# Side-chain replacements in a nanobody modelled against YgjH

## The target and its site

The target was the tRNA-binding protein YgjH. Its site combined strands and loops, with a hydrophobic patch near a run of acidic residues. Every structure and outcome here reflects how a predictive model saw the interface, and none was measured at the bench.

Target sequence: METVAYADFARLEMRVGKIVEVKRHENADKLYIVQVDVGQKTLQTVTSLVPYYSEEELMGKTVVVLCNLQKAKMRGETSECMLLCAETDDGSESVLLTPERMMPAGVRVV

Starting nanobody (VHH): DVQLQESGGGLVQAGGSLRLSCAASGSFSEFHSNGWWRQAPGKEREFVARILNQRTLYLADSVKGRFTISIDSAENTLALQMNRLKPEDTAVYYCFAKRWIRYWGQGTQVTVSS

Structure prediction before any mutation:
């Protein structure tokens, strides 16, 4: 098992977020474009959740967000962060991580 | 943005073999999971095989012992060797690569006649 230094982990800015907008990606049928409130700001992410969640299920959902990824284009749309999921080896299920108890948007994940 | 392109599909008789290849615009070493899914007409897309972290192989029960998956680092291609093909293997085969989101190729048709 490969190990990582704690200092490497400490560079990650992970926060609790709340989904405040969900749209289908116009040019990719498996992608959503999602706006996530992470406390002091809202970040956009492009995510592969269409096969797993409806828009209604996603709206207002509390999620775990990796906030400080380098921006990337995903089929023409900018992604600024990533939503953390647990996913089965065969990809048949992908489930968003959320705090077990109520936590407000912006709280740091350690 | 990542582009994936499959090749090697075609028509083959039952019992025969085909080798599918997938080329990527970036290195397959950049992706933690690379593999193949397939979709038969009127059915949902199903998992076939994948390589996790360029090391651990997973194959669907329906293809174990018949299909082999590999990555050629020098050619930067992902391959699916399909042996002892059956009519039920008829499907469009999709290459995928995953790092942040899952990227898919356009698909290549495999038709196995009886």
């Amino acid at each position: 098992m490969e190990t990582v230094a704690y200092a490497d982990f400490a560079r990650l800015e992970m926060r609790v977020g709340k989904i405040v907008e969900v749209k289908r990606h116009e040019n990719a049928d498996k992608l959503y474009i999602v706006q996530v409130d992470v406390g002091q700001k809202t970040l956009q992410t492009v995510t592969s959740l269409v096969p797993y969640y409806s828009e209604e299920e996603l709206m207002g959902k509390t999620v775990v967000v990796l906030c400080n990824l380098q921006k990337a284009k995903m089929r023409g749309e900018t992604s600024e962060c990533m939503l953390l999921c647990a996913e089965t080896d065969d990809g048949s299920e992908s489930v968003l991580l959320t705090p077990e108890r109520m936590m407000p948007a912006g709280v740091r994940v350690v | 943005d990542v582009q994936l392109q499959e090749s090697g599909g075609g028509l083959v008789q039952a019992g025969g073999s085909l080798r599918l290849s997938c080329a990527a615009s970036g290195s397959f070493s950049e992706f933690h999971s690379n593999g193949w899914w397939r979709q038969a007409p009127g059915k949902e897309r199903e998992f076939v095989a994948r390589i996790l972290n360029q090391r651990t192989l997973y194959l669907a029960d329906s293809v174990k012992g018949r299909f082999t998956i590999s990555i050629d680092s020098a050619e930067n291609t992902l391959a699916l060797q399909m042996n002892r093909l059956k009519p039920e293997d008829t499907a469009v085969y999709y290459c995928f690569a995953k790092r942040w989101i899952r990227y898919w190729g356009q698909g290549t048709q495999v038709t196995v006649s009886s």

Residues are numbered sequentially along each chain, without an antibody numbering scheme. Initially, the binder's CDR3 loop covered target Leu31, Leu69, Met74 and Met82 and reached Ser48 and Glu87. CDR2 and nearby framework residues faced target Asp89 to Gly91, while the binder's N-terminus met target Arg75. Each mutant was made from, and compared with, the best design so far, called the parent.

## CDR3 and the acidic loop

The first mutant was p.Trp100Gln + p.Tyr103His. Binder Trp100 had spread over target Leu69, Ala72, Met74, Ser79, Cys81 and Met82, and binder Tyr103 had rested against target Arg75. Predicted affinity fell, and the starting design remained the parent. No reliable binding arrangement emerged, perhaps because smaller, more polar side chains covered these surfaces poorly.

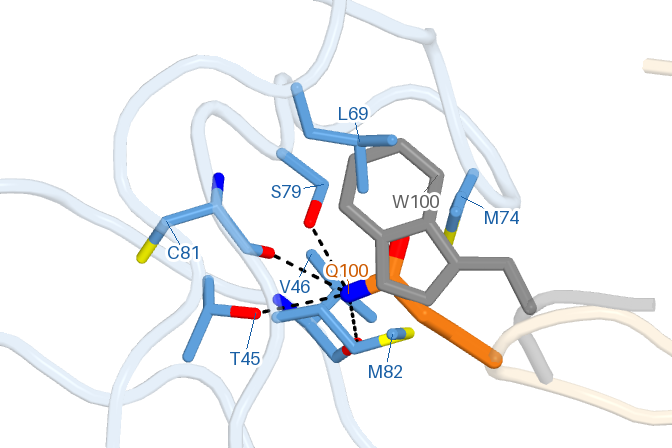
Replacement p.Trp100Gln near target Leu69, Met74 and Met82, with the old side chain gray, the new one orange and target residues blue. Here and below, any dashes link polar atoms that lie close in one sampled model; the text counts only contacts that most of the models share.

In p.Tyr58Phe + p.Arg102Asn, the original tyrosine had touched target Asp89, while the arginine had formed a salt bridge with target Glu87 and a backbone hydrogen bond to target Ser48. Predicted affinity rose, making this the new parent. Phe58 kept the contact with Asp89, and Asn102 kept the backbone bond and packed against Ser48. Binder Arg50 switched its salt bridge from Asp89 to Glu87. That rearrangement may have helped, but neither replacement could be credited alone.

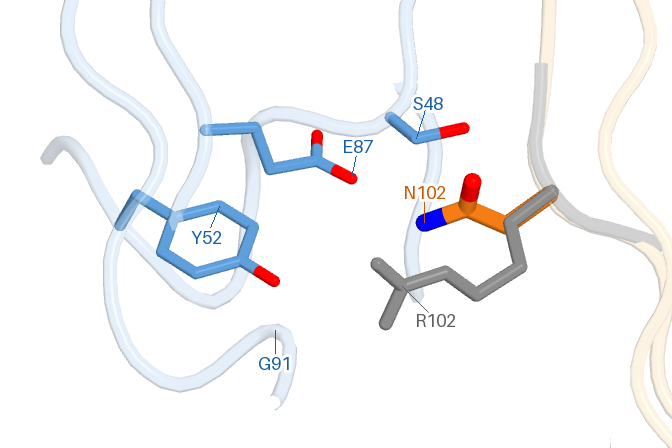
Replacement p.Arg102Asn beside target Ser48 and Glu87.

Next came p.Arg50His + p.Phe58Lys. Besides pairing with target Glu87, binder Arg50 had hydrogen-bonded to the backbone of target Thr88 and Asp89; binder Phe58 had lain against Asp89. The mutant was set aside after a fall in predicted affinity. His50 still contacted Asp89 but reached neither Glu87 nor Thr88. Lys58 gained a salt bridge to Asp89, which apparently did not compensate.

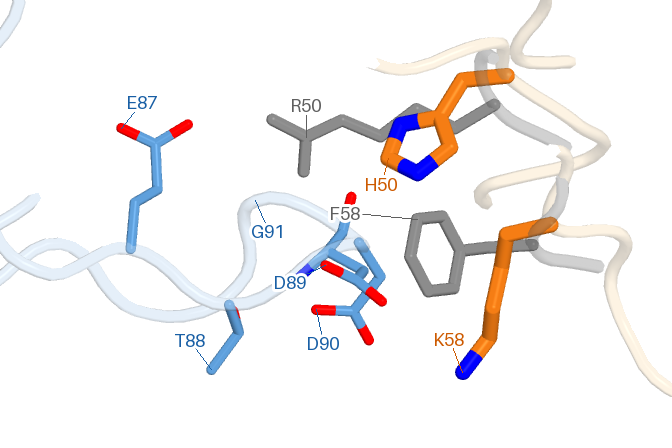
Replacements p.Arg50His + p.Phe58Lys along target Glu87 to Gly91.

The pair p.Phe58Tyr + p.Trp100Met altered the binder's ring beside target Asp89 and its tryptophan on the hydrophobic patch, which in this parent also hydrogen-bonded to target Ser79 and the Cys81 backbone. Predicted affinity fell, and both were discarded. The model could not place the binder with confidence. Methionine's flexibility may have been costly, although the restored hydroxyl at 58 could also have contributed.

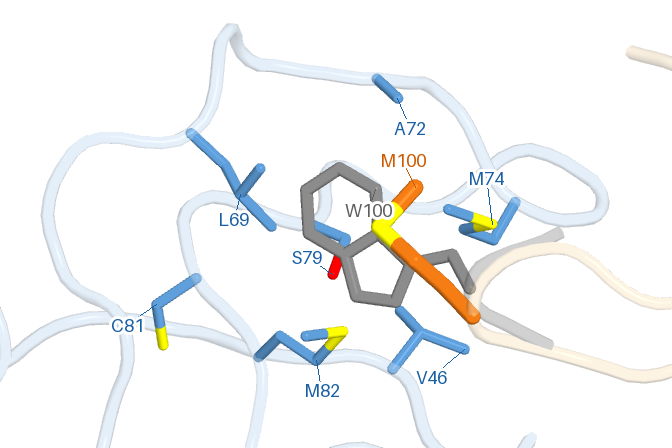
Replacement p.Trp100Met among target Leu69, Met74, Ser79 and Met82.

With p.Phe58Leu + p.Tyr103Pro, the binder exchanged the rings that had touched target Asp89 and Arg75, respectively. A large fall in predicted affinity left the parent in place. The binding geometry was uncertain. Both flat packing surfaces were gone, and proline may have distorted the end of CDR3.

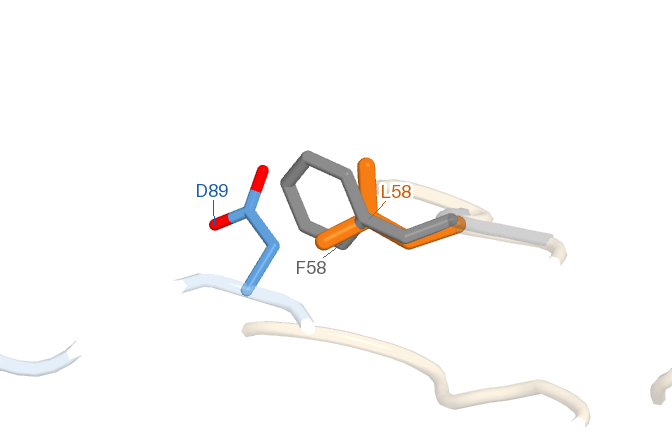
Replacement p.Phe58Leu near target Asp89, overlaid on the parent's pose.

## Contacts around target Glu87 and Asp89

Mutant p.Leu52Tyr + p.Arg99Asp + p.Asn102Tyr changed two binder residues without consistent target contacts, along with the asparagine on target Ser48. Predicted affinity rose, and all three replacements were carried forward. Tyr52 packed against and hydrogen-bonded to target Asp89. Tyr102 did likewise with target Glu87 while retaining the backbone bond to Ser48, and Asp99 only grazed target Met74.

Elsewhere, binder Asp1 gained a hydrogen bond to the target Gly76 backbone and binder Phe58 reached target Asp90. Binder Lys98 lost its salt bridge to Glu87, and binder Trp100 lost its hold on target Glu80 and Cys81. The tyrosines plausibly outweighed these losses, since each offered an acidic residue both a ring and a hydrogen-bond donor.

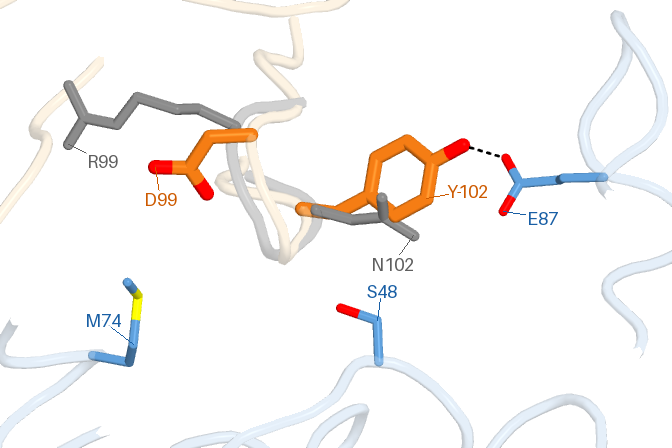
Replacements p.Asn102Tyr + p.Arg99Asp with target Ser48, Met74 and Glu87.

In p.Arg50Glu + p.Phe58Ile, the outgoing arginine had engaged target Glu87 and the Asp89 backbone, and the phenylalanine had covered target Asp89 and Asp90. Predicted affinity fell steeply, so neither was kept. No dependable complex was obtained. Glutamate placed a negative charge against an acidic surface, making repulsion a likely contributor.

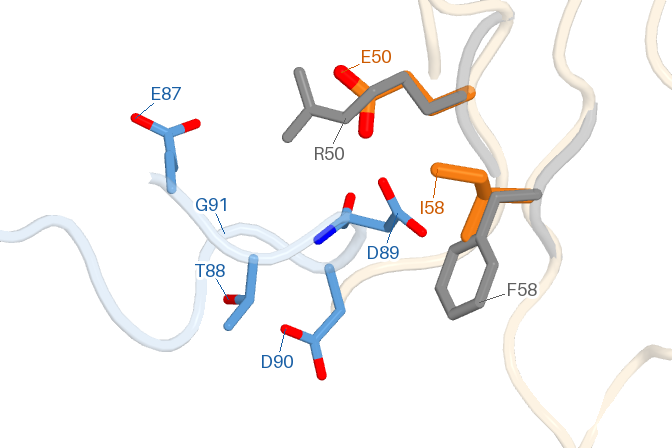
Replacements p.Arg50Glu + p.Phe58Ile by target Glu87 to Gly91, overlaid on the parent's pose.

The combination p.Phe58Tyr + p.Tyr102Pro added a hydroxyl to the ring on target Asp89 and Asp90 and replaced the tyrosine bonded to target Ser48 and Glu87. It was dropped after predicted affinity fell sharply. The binder's position was unresolved. Proline has neither a hydroxyl nor a backbone NH, so it may have disrupted both hydrogen bonds.

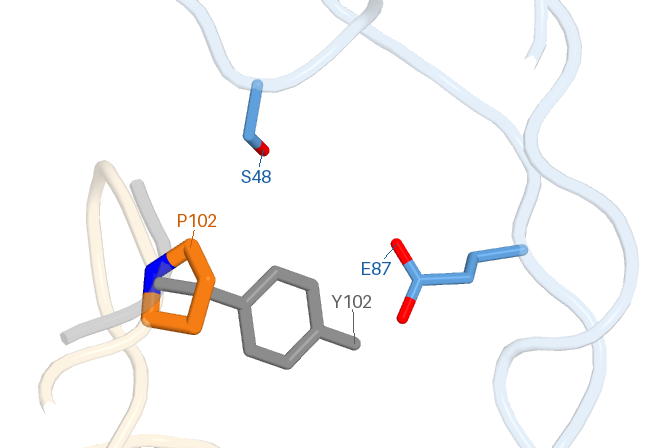
Replacement p.Tyr102Pro next to target Ser48 and Glu87.

Mutant p.Phe58Asp + p.Ile101Gly exchanged the same ring at 58 and an isoleucine nestled among target Leu31, Val46, Thr47 and Met74. The fall in predicted affinity was large, and the parent stood. No convincing pose was found. Glycine would have left the hydrophobic site unfilled, while aspartate would have faced like charges.

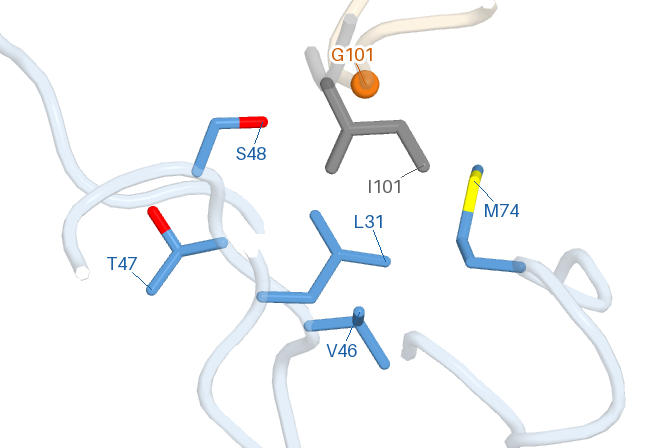
Replacement p.Ile101Gly near target Leu31, Val46, Thr47 and Met74, overlaid on the parent's pose.

Both parts of p.Tyr52Asn + p.Phe58Tyr lay in CDR2, where Tyr52 had hydrogen-bonded to target Asp89 and Phe58 had touched target Asp89 and Asp90. Predicted affinity fell markedly, and the pair was rejected. Asn52 made no lasting contact, Tyr58 touched only Asp89, and binder Arg50 lost its salt bridge to target Glu87. Asparagine was probably too short to stand in for tyrosine.

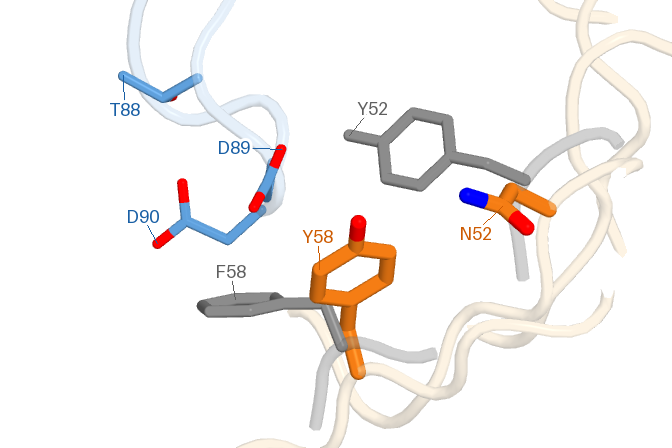
Replacements p.Phe58Tyr + p.Tyr52Asn facing target Thr88, Asp89 and Asp90.

## The hydrophobic patch and the CDR2 edge

In p.Trp100Phe + p.Tyr103Arg, the tryptophan had covered target Leu69, Ala72, Met74, Ser79 and Met82, and the tyrosine had packed against target Arg75. Predicted affinity fell, and the parent was retained. Phe100 reached only Met74 and Met82, and Arg103 merely brushed Met74. Binder Asp1 also lost its packing and salt bridge with Arg75 and its bond to target Gly76. A positive charge near Arg75 may have unsettled that corner.

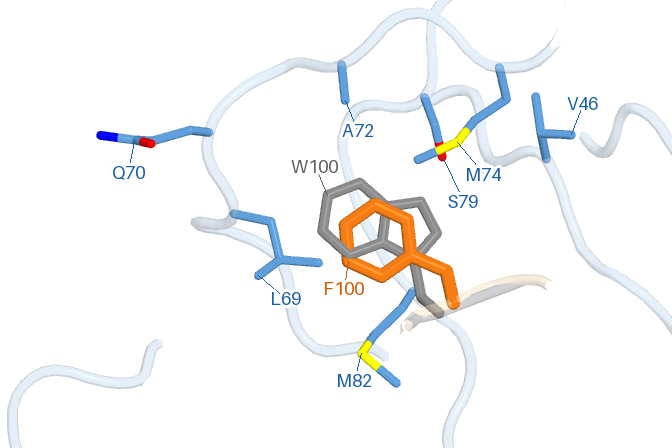
Replacement p.Trp100Phe near target Leu69, Ala72, Met74 and Met82.

Mutant p.Arg55Gly + p.Trp100Ile replaced that tryptophan together with a CDR2 arginine salt-bridged to target Glu2. Predicted affinity rose, and this became the parent. Gly55 had no persistent target contact, and Ile100 touched just Leu69, Met74 and Met82. These reduced contacts did not explain the gain. A compact, branched side chain may have suited the patch, or glycine may have relaxed CDR2.

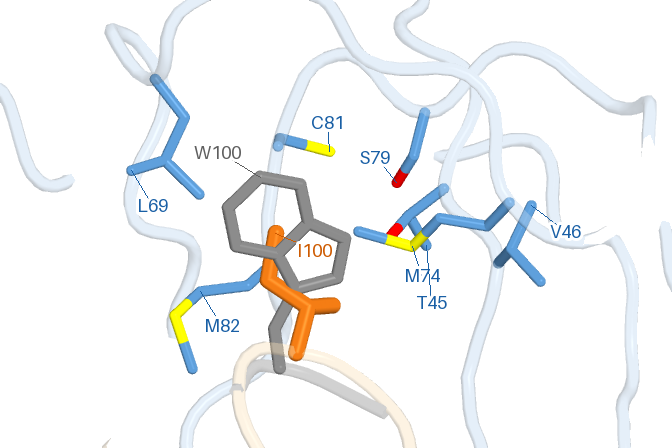
Replacement p.Trp100Ile among target Leu69, Met74 and Met82.

The set p.Tyr52Phe + p.Gln54Thr + p.Phe58Tyr altered the tyrosine bonded to target Asp89, a glutamine that skimmed target Glu2, and the ring on target Asp89 and Asp90. Predicted affinity fell a long way, and none was adopted. Both rings kept their packing, and binder Trp37 gained contact with target Gly91, but Thr54 made no regular contact and Phe52 could not hydrogen-bond to Asp89. The missing bond was a plausible cause, though it was not tested alone.

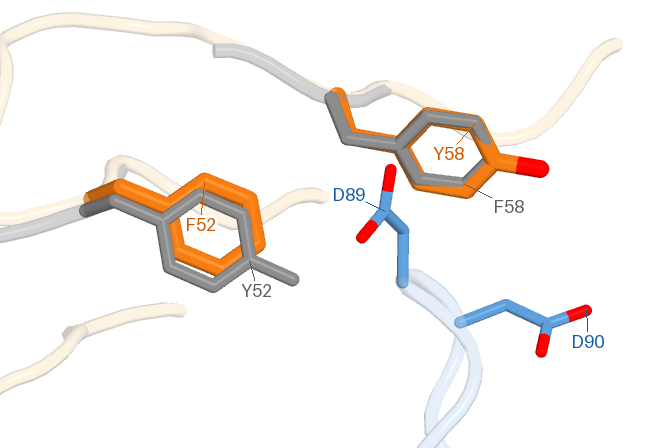
Replacements p.Phe58Tyr + p.Tyr52Phe beside target Asp89 and Asp90.

For p.Phe58His + p.Lys98Asp + p.Ile100Ser, the old contacts were, respectively, target Asp89 and Asp90, a faint touch on Glu87, and the hydrophobic patch. A steep fall in predicted affinity ruled the mutant out. Its placement could not be trusted. Serine offered little nonpolar surface, and binder Asp98 may have repelled Glu87.

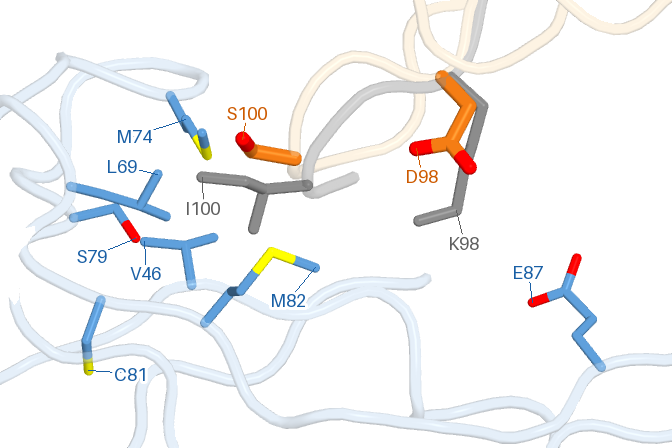
Replacements p.Ile100Ser + p.Lys98Asp near target Leu69, Met74, Met82 and Glu87, overlaid on the parent's pose.

## Binder positions facing target Ser48 and its neighbors

Mutant p.Tyr52Asn + p.Tyr102Arg exchanged the tyrosine on target Asp89 and the one on target Glu87 and Ser48. Predicted affinity fell heavily, leaving the parent unchanged. No well-defined complex formed in the model. Arg102 had paired with Glu87 in the starting design, but its charge apparently could not make up for losing both tyrosines here.

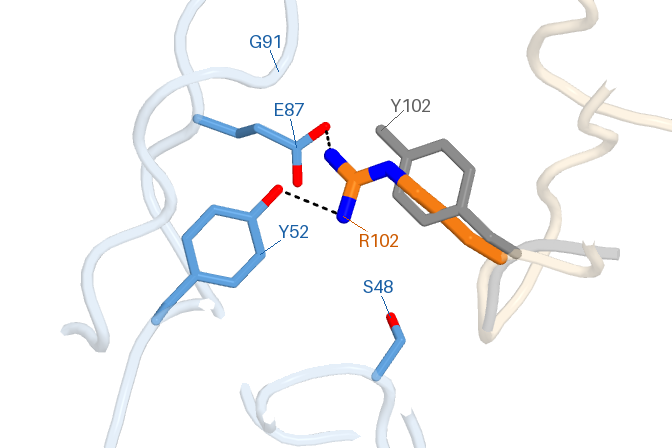
Replacement p.Tyr102Arg near target Ser48 and Glu87.

The run p.Ile101Thr + p.Tyr102His + p.Tyr103Trp covered binder residues that had contacted target Leu31, Val46, Thr47 and Met74; Ser48 and Glu87; and Arg75, respectively. Predicted affinity fell, and the run was not kept. Thr101 and His102 added hydrogen bonds to Ser48, and His102 still bonded to Glu87. However, Thr101 lost Val46 and Thr47, and Trp103 moved from Arg75 to Met74. Binder Val2 lost its bond to Arg75, and binder Phe58 left target Asp90. The added polar contacts seemingly did not repay these losses.

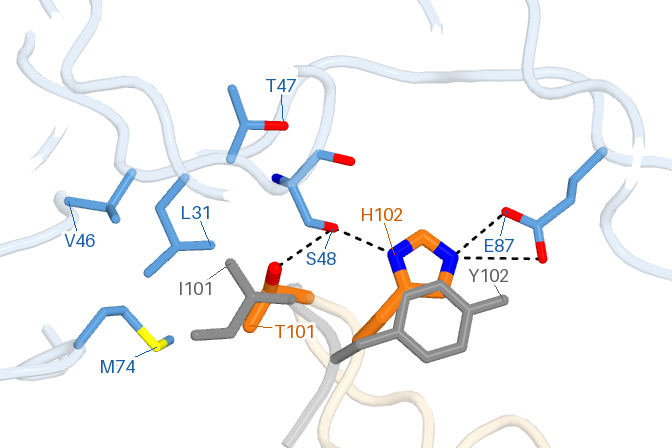
Replacements p.Ile101Thr + p.Tyr102His with target Val46, Thr47, Ser48 and Glu87.

In p.Phe58Arg + p.Asp99Met + p.Ile101Lys, the phenylalanine had lain on target Asp89 and Asp90, the aspartate had grazed target Met74, and the isoleucine had filled the site by target Leu31 and Val46. The mutant was discarded, its predicted affinity having fallen sharply. Its contacts could not be assigned reliably. Burying lysine's charge among nonpolar residues was a likely penalty.

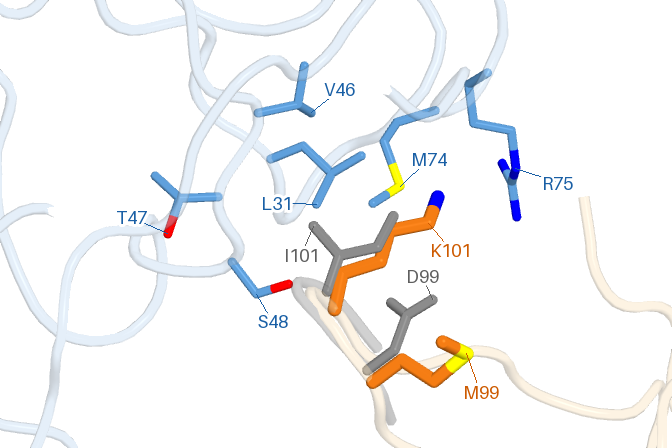
Replacements p.Ile101Lys + p.Asp99Met near target Leu31, Val46, Met74 and Arg75.

Mutant p.Arg50Lys + p.Tyr52Phe + p.Tyr102Gly changed the binder's salt-bridge partner for target Glu87 and the tyrosines hydrogen-bonded to target Asp89 and Glu87. Predicted affinity fell greatly, and the parent was kept. The model settled on no credible arrangement. Lysine preserved the charge, but the loss of arginine's branched donor group and both hydroxyls probably weakened the polar network.

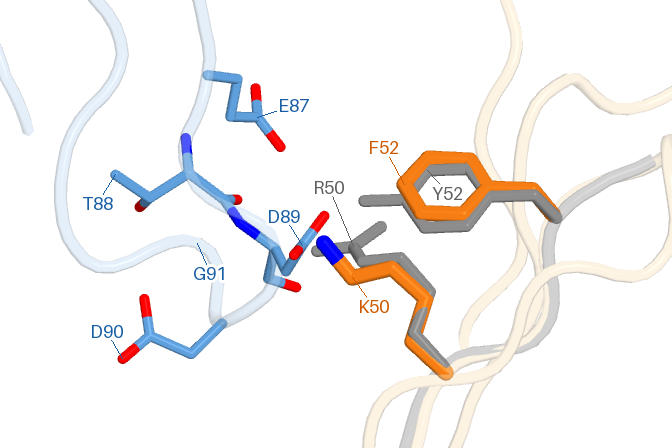
Replacements p.Arg50Lys + p.Tyr52Phe along target Glu87 to Gly91, overlaid on the parent's pose.

## What YgjH wants from a binder

The best design carried p.Leu52Tyr + p.Arg55Gly + p.Tyr58Phe + p.Arg99Asp + p.Trp100Ile + p.Arg102Tyr. Its predicted affinity was far above that of the start, and its interface was modelled with confidence.

Final sequence: DVQLQESGGGLVQAGGSLRLSCAASGSFSEFHSNGWWRQAPGKEREFVARIYNQGTLFLADSVKGRFTISIDSAENTLALQMNRLKPEDTAVYYCFAKDIIYYWGQGTQVTVSS

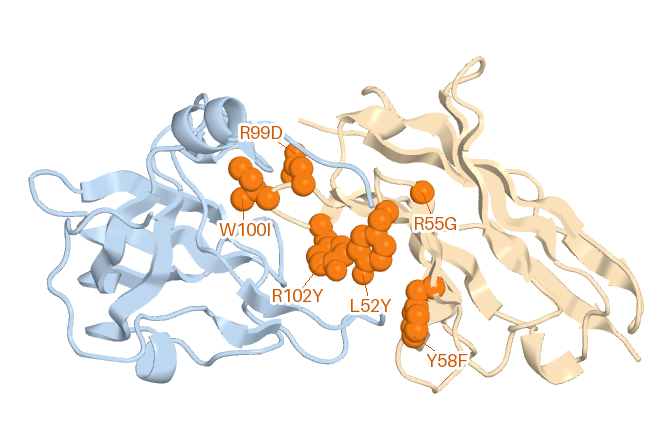
The final complex, with the target pale blue, the binder pale orange and side chains that differ from the start as orange spheres.

Because replacements always came in groups, preferences at single positions remained inferences. On the acidic stretch, the predictions favored binder Arg50 and Tyr102 as partners for target Glu87, Tyr52 as a hydrogen-bond donor to target Asp89, and Phe58 against target Asp89 and Asp90. Binder framework Phe47 also packed on Asp90, and the backbone at 102 bonded to target Ser48.

On the nonpolar surface, they favored branched hydrophobic side chains: binder Ile100 on target Leu69, Met74 and Met82, and binder Ile101 on target Leu31, Val46, Thr47 and Met74. Target Arg75 was held by binder Tyr103, the charge of Asp1 and the backbone of Val2.

The predictions disfavored mutants with acidic residues at binder positions 50, 58 or 98, polar residues at 100 or 101, glycine at 101 or 102, proline at 102 or 103, or no hydroxyl-bearing ring in place of Tyr52. Extra salt bridges or hydrogen bonds did not by themselves raise predicted affinity when established contacts were given up.